Scientist: The target is a DUF5082 domain-containing protein from Bacillaceae.

Target sequence: MDAIDDLFDDIERRRKSKEYSRDADQLESYLHEVQRIMEFLEEGIYLFQNSHQQYASDWSGRSKSSYEDIYNDITQSTFHLYDVRDELFQTLRLEISRLRELASA

Starting binder: MSEEKMADALERIYEAARELLEKVKKMDPFERTDDDEYDATDGTFGPALKKQKAALEQQVEALSELEEVFDAEELIALLEEAEE

This is the structural model for those sequences.
């Protein structure tokens, strides 16, 4: 009984350690995928902002005013998305660290 | 709870990405340009607008991909395993 209980304890401890490490690896892969996509989005946003600046002084009329309203609305939503992304990244990194510590215990 | 905080963050970023996507889809610089003083610009105005359209399309592509990765069910299951 005692030797069998010790064996089950060892097997369970090793199994949980591998599960924690696998979960941390999966979360880290997810974080890197979100980072890659966010960098692709940031590039598109940067190009959009630069092209806006290239012709803003050369453009006038009623359509420009409507364009500027939508442009400003997009800019506000972009900053909001960046804030929420930062919160997600902080949460992911904390959880990855927690899982890595559990795997090492 | 770490799981609830993660689920809330995923819901918030999904909603923020959807909101931005909808606004980006409303932007159509080519349609608006037809109503304005476009001959008040030199030959760079049309190419700049085409660059804006390409940049908006890149944003739509990226935001659509983000929507797919923010499906939280698999991620929540991973966090539930960590509690055990």
């Amino acid at each position: 009984m005692d030797a069998i209980d010790d064996l089950f304890d060892d097997i369970e401890r090793r199994r949980k350690s591998k599960e924690y490490s696998r979960d941390a690896d999966q979360l880290e892969s997810y974080l890197h995928e979100v980072q890659r996509i966010m960098e692709f989005l940031e590039e598109g946003i940067y190009l959009f902002q630069n092209s806006h600046q290239q012709y803003a002084s050369d453009w006038s009329g009623r359509s420009k005013s409507s364009y500027e309203d939508i442009y400003n609305d997009i800019t506000q939503s972009t900053f909001h998305l960046y804030d929420v992304r930062d919160e997600l990244f902080q949460t992911l990194r904390l959880e990855i660290s927690r899982l890595r510590e559990l795997a090492s215990a | 709870m770490s799981e609830e905080k993660m689920a809330d963050a995923l819901e918030r970023i999904y909603e923020a990405a959807r909101e931005l996507l909808e606004k980006v889809k409303k932007m159509d610089p080519f349609e608006r340009t037809d109503d304005d003083e476009y001959d008040a610009t030199d030959g760079t105005f049309g190419p700049a607008l085409k660059k804006q359209k390409a940049a908006l399309e890149q944003q739509v592509e990226a935001l659509s991909e983000l929507e797919e990765v923010f499906d939280a069910e698999e991620l929540i299951a991973l966090l539930e395993e960590a509690e055990e």

Colleague: All structures and binding outcomes here are computer predictions, not measurements.

Scientist: The first round changes the binder's Ala16 to Gly, Met27 to Val and Ala82 to Gly. What happens?

Colleague: Ala16 touches target Leu81, Ala82 touches target Leu99, and Met27 reaches target Phe48, Tyr67, Ile70, Tyr71 and Ile74. Computed binding goes down. Val27 keeps only Tyr67, Gly16 just grazes Leu81, and Gly82 trades Leu99 for a backbone hydrogen bond to target Asp23. Lost hydrophobic contact or glycine's helix-loosening tendency could be responsible, but no change is isolated.

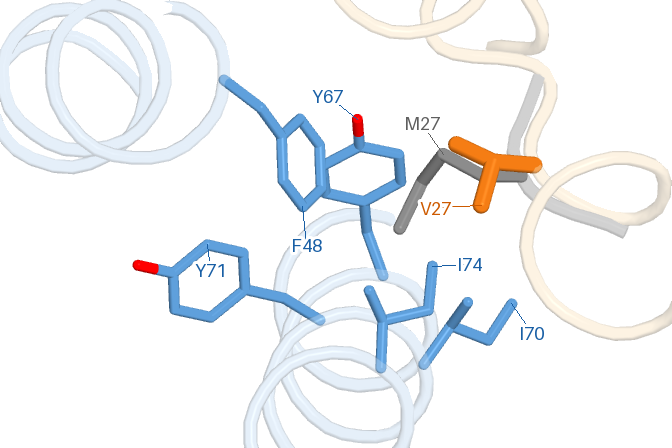
Met27 to Val beside target Phe48, Tyr67 and Ile74, with the old side chain gray, the new one orange and target residues blue. These views use one predicted model apiece and draw its polar contacts as dashes; the text goes by what most predictions agree on, which may be fewer bonds.

Scientist: What about Ala16 to Tyr, Phe45 to Tyr and Phe70 to Trp?

Colleague: Ala16 meets target Leu81, Phe45 meets target Tyr55 and Trp59, and Phe70 meets target Val34 and Leu88. The variant scores below the baseline. Tyr16 shifts to target Asp73 and Ile74, Tyr45 shifts to target Asp58, and Trp70 keeps only Leu88. The added bulk may collectively disturb the fit.

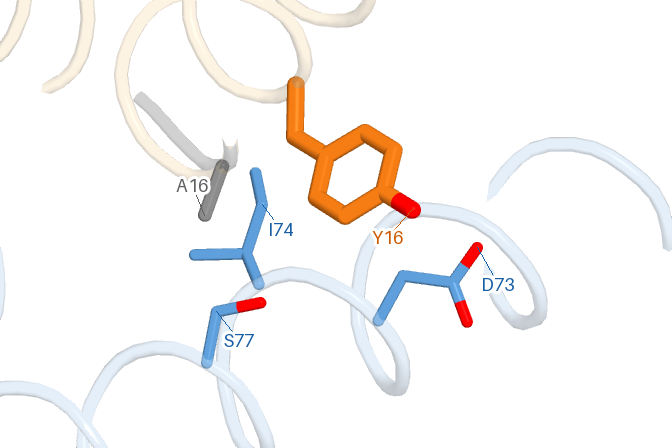
Ala16 to Tyr, with target Asp73, Ile74 and Ser77.

Scientist: Next is Ala40 to Ser.

Colleague: This loop alanine only brushes target Asp58. Predicted binding is about level. The serine finds no lasting partner, so its hydroxyl probably adds little.

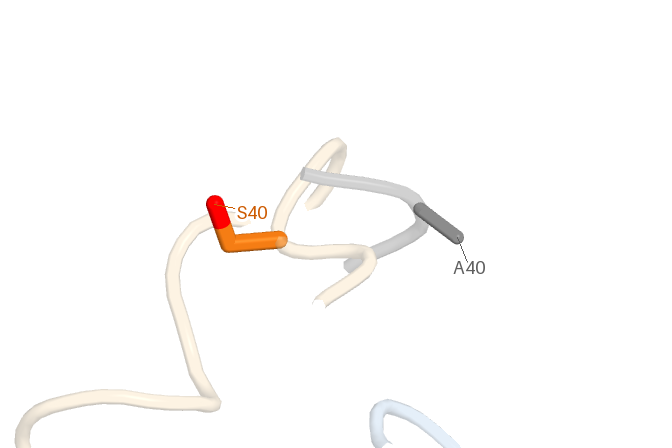
Ala40 to Ser, with no target residue close enough to draw.

Scientist: And its neighbor, Thr41 to Ala?

Colleague: Thr41 has no regular contact with the target. Computed binding hardly moves. Alanine makes none either, suggesting this loop position lies outside the interface.

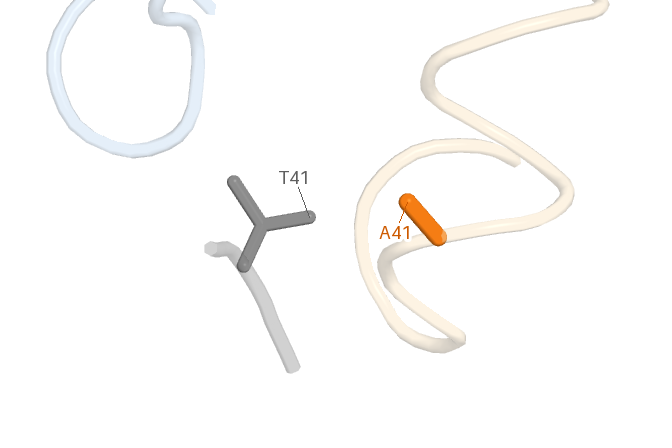
Thr41 to Ala, with no target residue nearby.

Scientist: How does Leu66 to Ile fare?

Colleague: Leu66, in the binder's third helix, rests against target Ile37 and Met38. The result is a large predicted loss, and the binder cannot be placed reliably. Isoleucine is equally hydrophobic but branches nearer the backbone, so I infer that shape matters here.

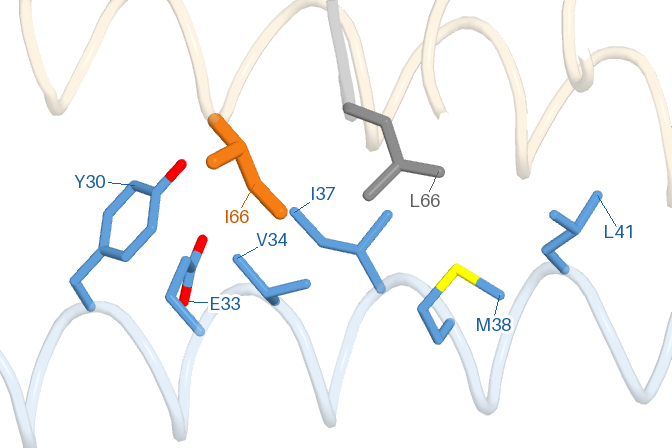
Leu66 to Ile, overlaid on the earlier pose near target Val34, Ile37 and Met38.

Scientist: Does Arg12 to Lys make a difference?

Colleague: Arg12, in the first helix, touches target Val84 and forms a salt bridge with target Glu87. The variant scores alongside the baseline. Lysine keeps Val84 but loses the bridge. That pairing may be dispensable, or offset by a new one between binder Asp35 and target Arg62.

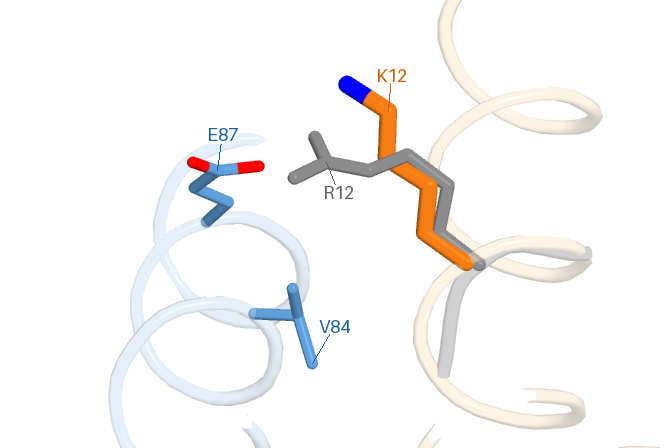
Arg12 to Lys, with target Val84 and Glu87.

Scientist: What about Ala82 to Ser?

Colleague: Ala82 sits near the binder's C-terminus, against target Leu99. Expected affinity stays similar. Serine instead hydrogen-bonds to target Arg98, perhaps an even trade.

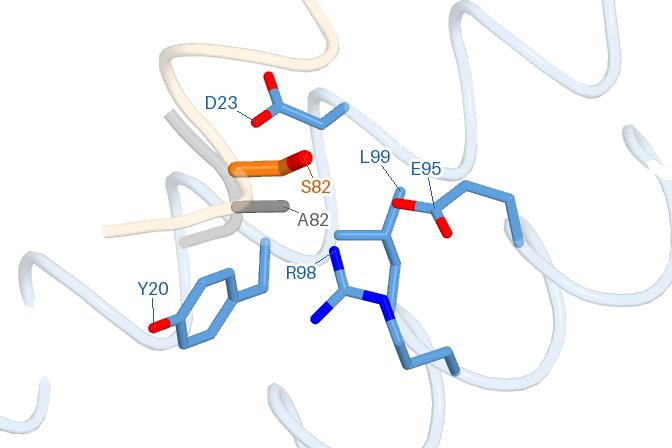
Ala82 to Ser, near target Glu95, Arg98 and Leu99.

Scientist: And Gln59 to Met?

Colleague: Gln59, in the third helix, lies against target Leu41, Gly44 and Ile45 and hydrogen-bonds to the Gly44 backbone. The change is predicted to strengthen binding and becomes the baseline. Methionine gives up the hydrogen bond, keeps those neighbors and adds target Phe48. A flexible, nonpolar chain probably suits this greasy patch better than an amide does.

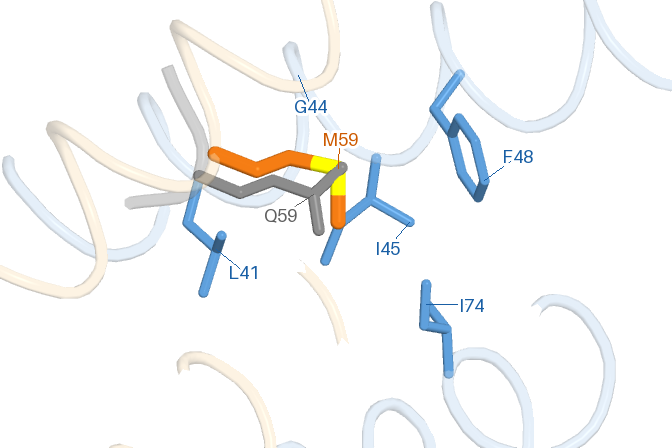
Gln59 to Met, among target Leu41, Gly44, Ile45 and Phe48.

Scientist: With Met59 in place, what does Glu31 to Leu do?

Colleague: Glu31, in the second helix, has no consistent target partner. Computed binding is much the same. Leucine finds none either. Nearby, binder Phe30 gains target Ser66, Tyr67 and Ile70 while binder Asp36 loses its hydrogen bonds to target Ser63, shifts that may cancel.

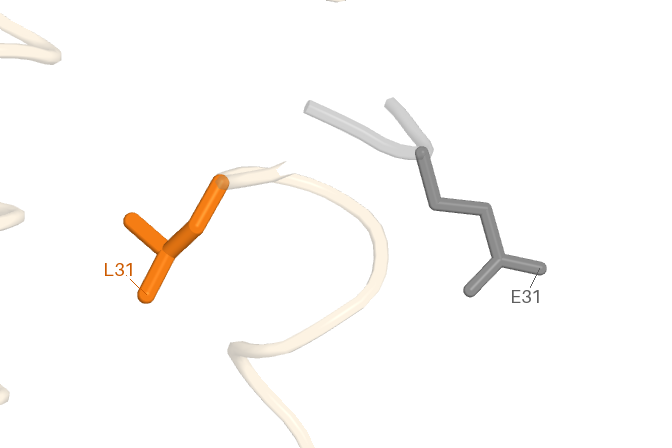
Glu31 to Leu, with no target residue within drawing range.

Scientist: How about Tyr38 to Phe?

Colleague: This loop tyrosine leans on target Trp59. There is no clear predicted gain or loss. Phenylalanine keeps Trp59 and adds target Tyr55, so the hydroxyl seems unnecessary.

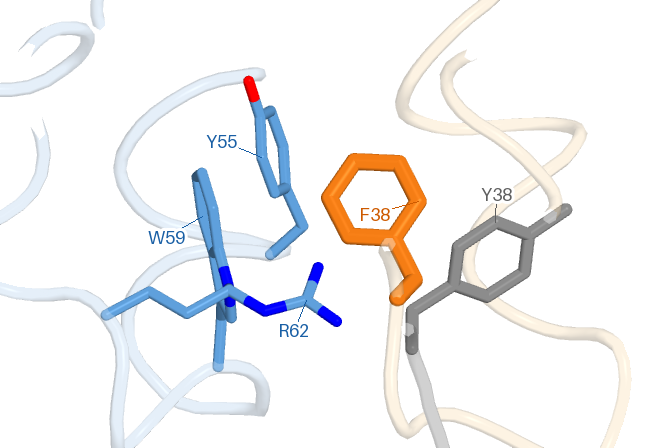
Tyr38 to Phe, with target Tyr55, Trp59 and Arg62.

Scientist: This round combines Lys5 to Gln, Leu10 to Ile and Glu74 to Gln.

Colleague: Lys5 grazes target Thr91, Leu10 contacts target Tyr30 and Leu88, and Glu74 has no stable partner. The combination scores about even with the baseline. Neither glutamine engages the target, and Ile10 only brushes Leu88. The contacts don't explain why that thinner packing is tolerated.

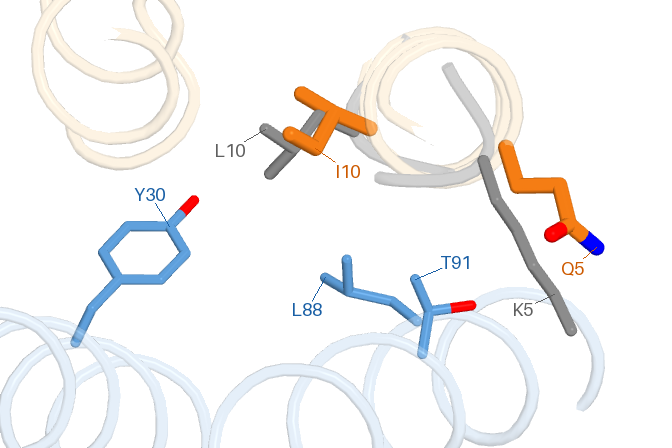
Leu10 to Ile and Lys5 to Gln, with target Tyr30, Leu88 and Thr91.

Scientist: What happens with Ala62 to Lys?

Colleague: Ala62, in the third helix, nestles against target Phe40 and Leu41. Computed binding goes down sharply, and no trustworthy bound arrangement emerges. A long, charged chain probably cannot fit where a methyl group meets this hydrophobic surface.

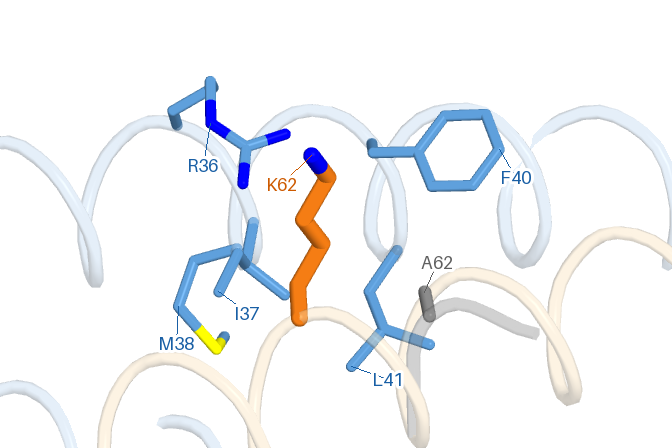
Ala62 to Lys, overlaid on the earlier pose near target Ile37, Phe40 and Leu41.

Scientist: And Glu37 to Leu?

Colleague: Glu37, in the loop, lightly touches target Trp59 and Ser60. Expected affinity is essentially unchanged. Leucine settles against Trp59, but the contact may be too exposed to matter.

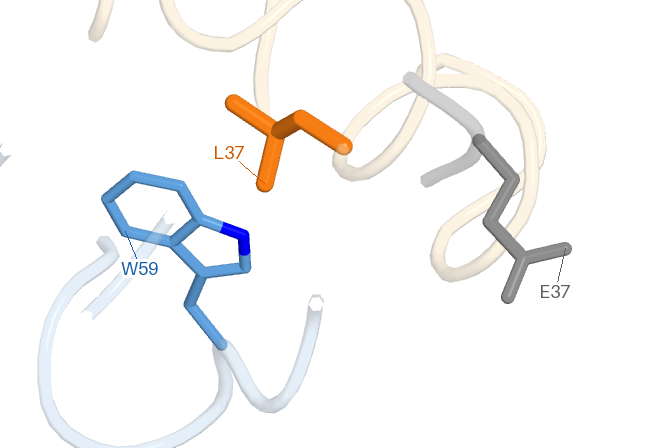
Glu37 to Leu, beside target Trp59.

Scientist: What if the change is Glu37 to Lys?

Colleague: That reverses the charge at the same light contact with target Trp59 and Ser60. Predicted binding holds steady. Lys37 hydrogen-bonds to Ser60, backbone to backbone. With acidic, nonpolar and basic residues faring alike, this side chain appears unimportant.

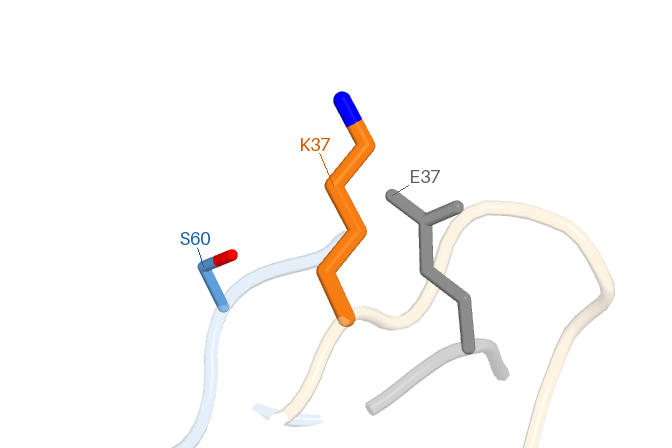
Glu37 to Lys, beside target Ser60.

Scientist: How does Ala62 to Tyr do?

Colleague: It replaces the methyl group facing target Phe40 and Leu41. This is expected to reduce affinity greatly. The binder adopts a different pose, with Tyr62 against target Asp73 and Ser77. Since both lysine and uncharged tyrosine fare badly, lack of room is the likeliest shared cause.

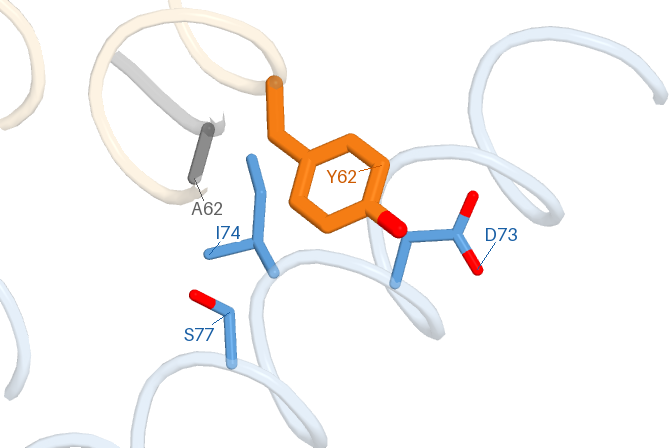
Ala62 to Tyr, with the old binder overlaid on the new pose near target Asp73, Ile74 and Ser77.

Scientist: What about Leu49 to Phe, Glu57 to Arg and Phe70 to Leu?

Colleague: All sit in the third helix. In the current baseline, Leu49 and Glu57 lack persistent target contacts, while Phe70 touches target Tyr30, Val34 and Leu88. Together they give a predicted gain and are kept. Phe49 meets target Tyr55, Arg57 has no partner, and Leu70 only skims Tyr30 and Leu88. The new aromatic contact may help, as might less bulk at position 70, but neither can be credited separately.

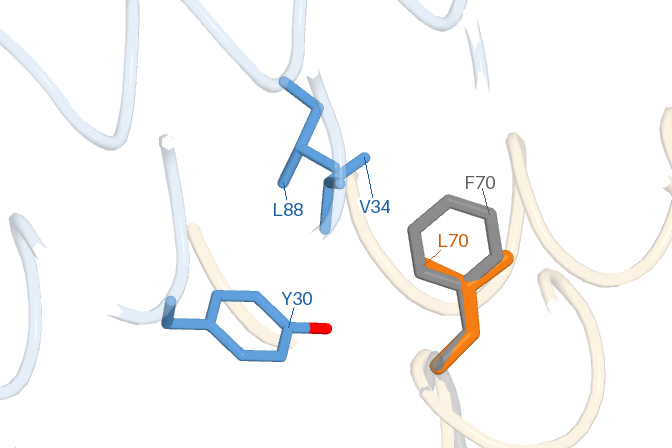
Phe70 to Leu, with target Tyr30, Val34 and Leu88.

Scientist: Which design is best overall?

Colleague: That one, which carries Leu49 to Phe, Glu57 to Arg, Gln59 to Met and Phe70 to Leu. It scores above the starting binder, with a confidently modelled interface.

Final binder: MSEEKMADALERIYEAARELLEKVKKMDPFERTDDDEYDATDGTFGPAFKKQKAALRQMVEALSELEEVLDAEELIALLEEAEE

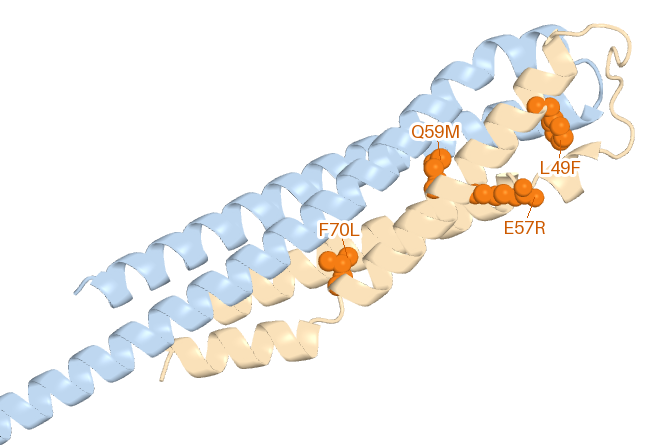
The final complex, with the target pale blue, the binder pale orange and changed side chains as orange spheres.

Scientist: So what does this target want from a binder?

Colleague: The predictions favor close hydrophobic packing along its helices. The clearest preferences are in the binder's third helix: flexible, nonpolar Met59 against target Leu41, Ile45 and Phe48, small Ala62 against target Phe40 and Leu41, and Leu66 against target Ile37 and Met38.

Less certainly, they favor long, nonpolar Met27 reaching target Phe48, Tyr67 and Ile74, and aromatic Phe49 by target Tyr55, both changed only in combinations. Binder Met6, Ile13 and Leu20 add hydrophobic contact along the target's stretch from Ile74 to Leu92, though their importance is untested.

Binder positions 31, 37, 38, 40 and 41 tolerate the substitutions tried, without predicted benefit. The predictions argue most strongly against large side chains at binder position 62 and isoleucine at 66.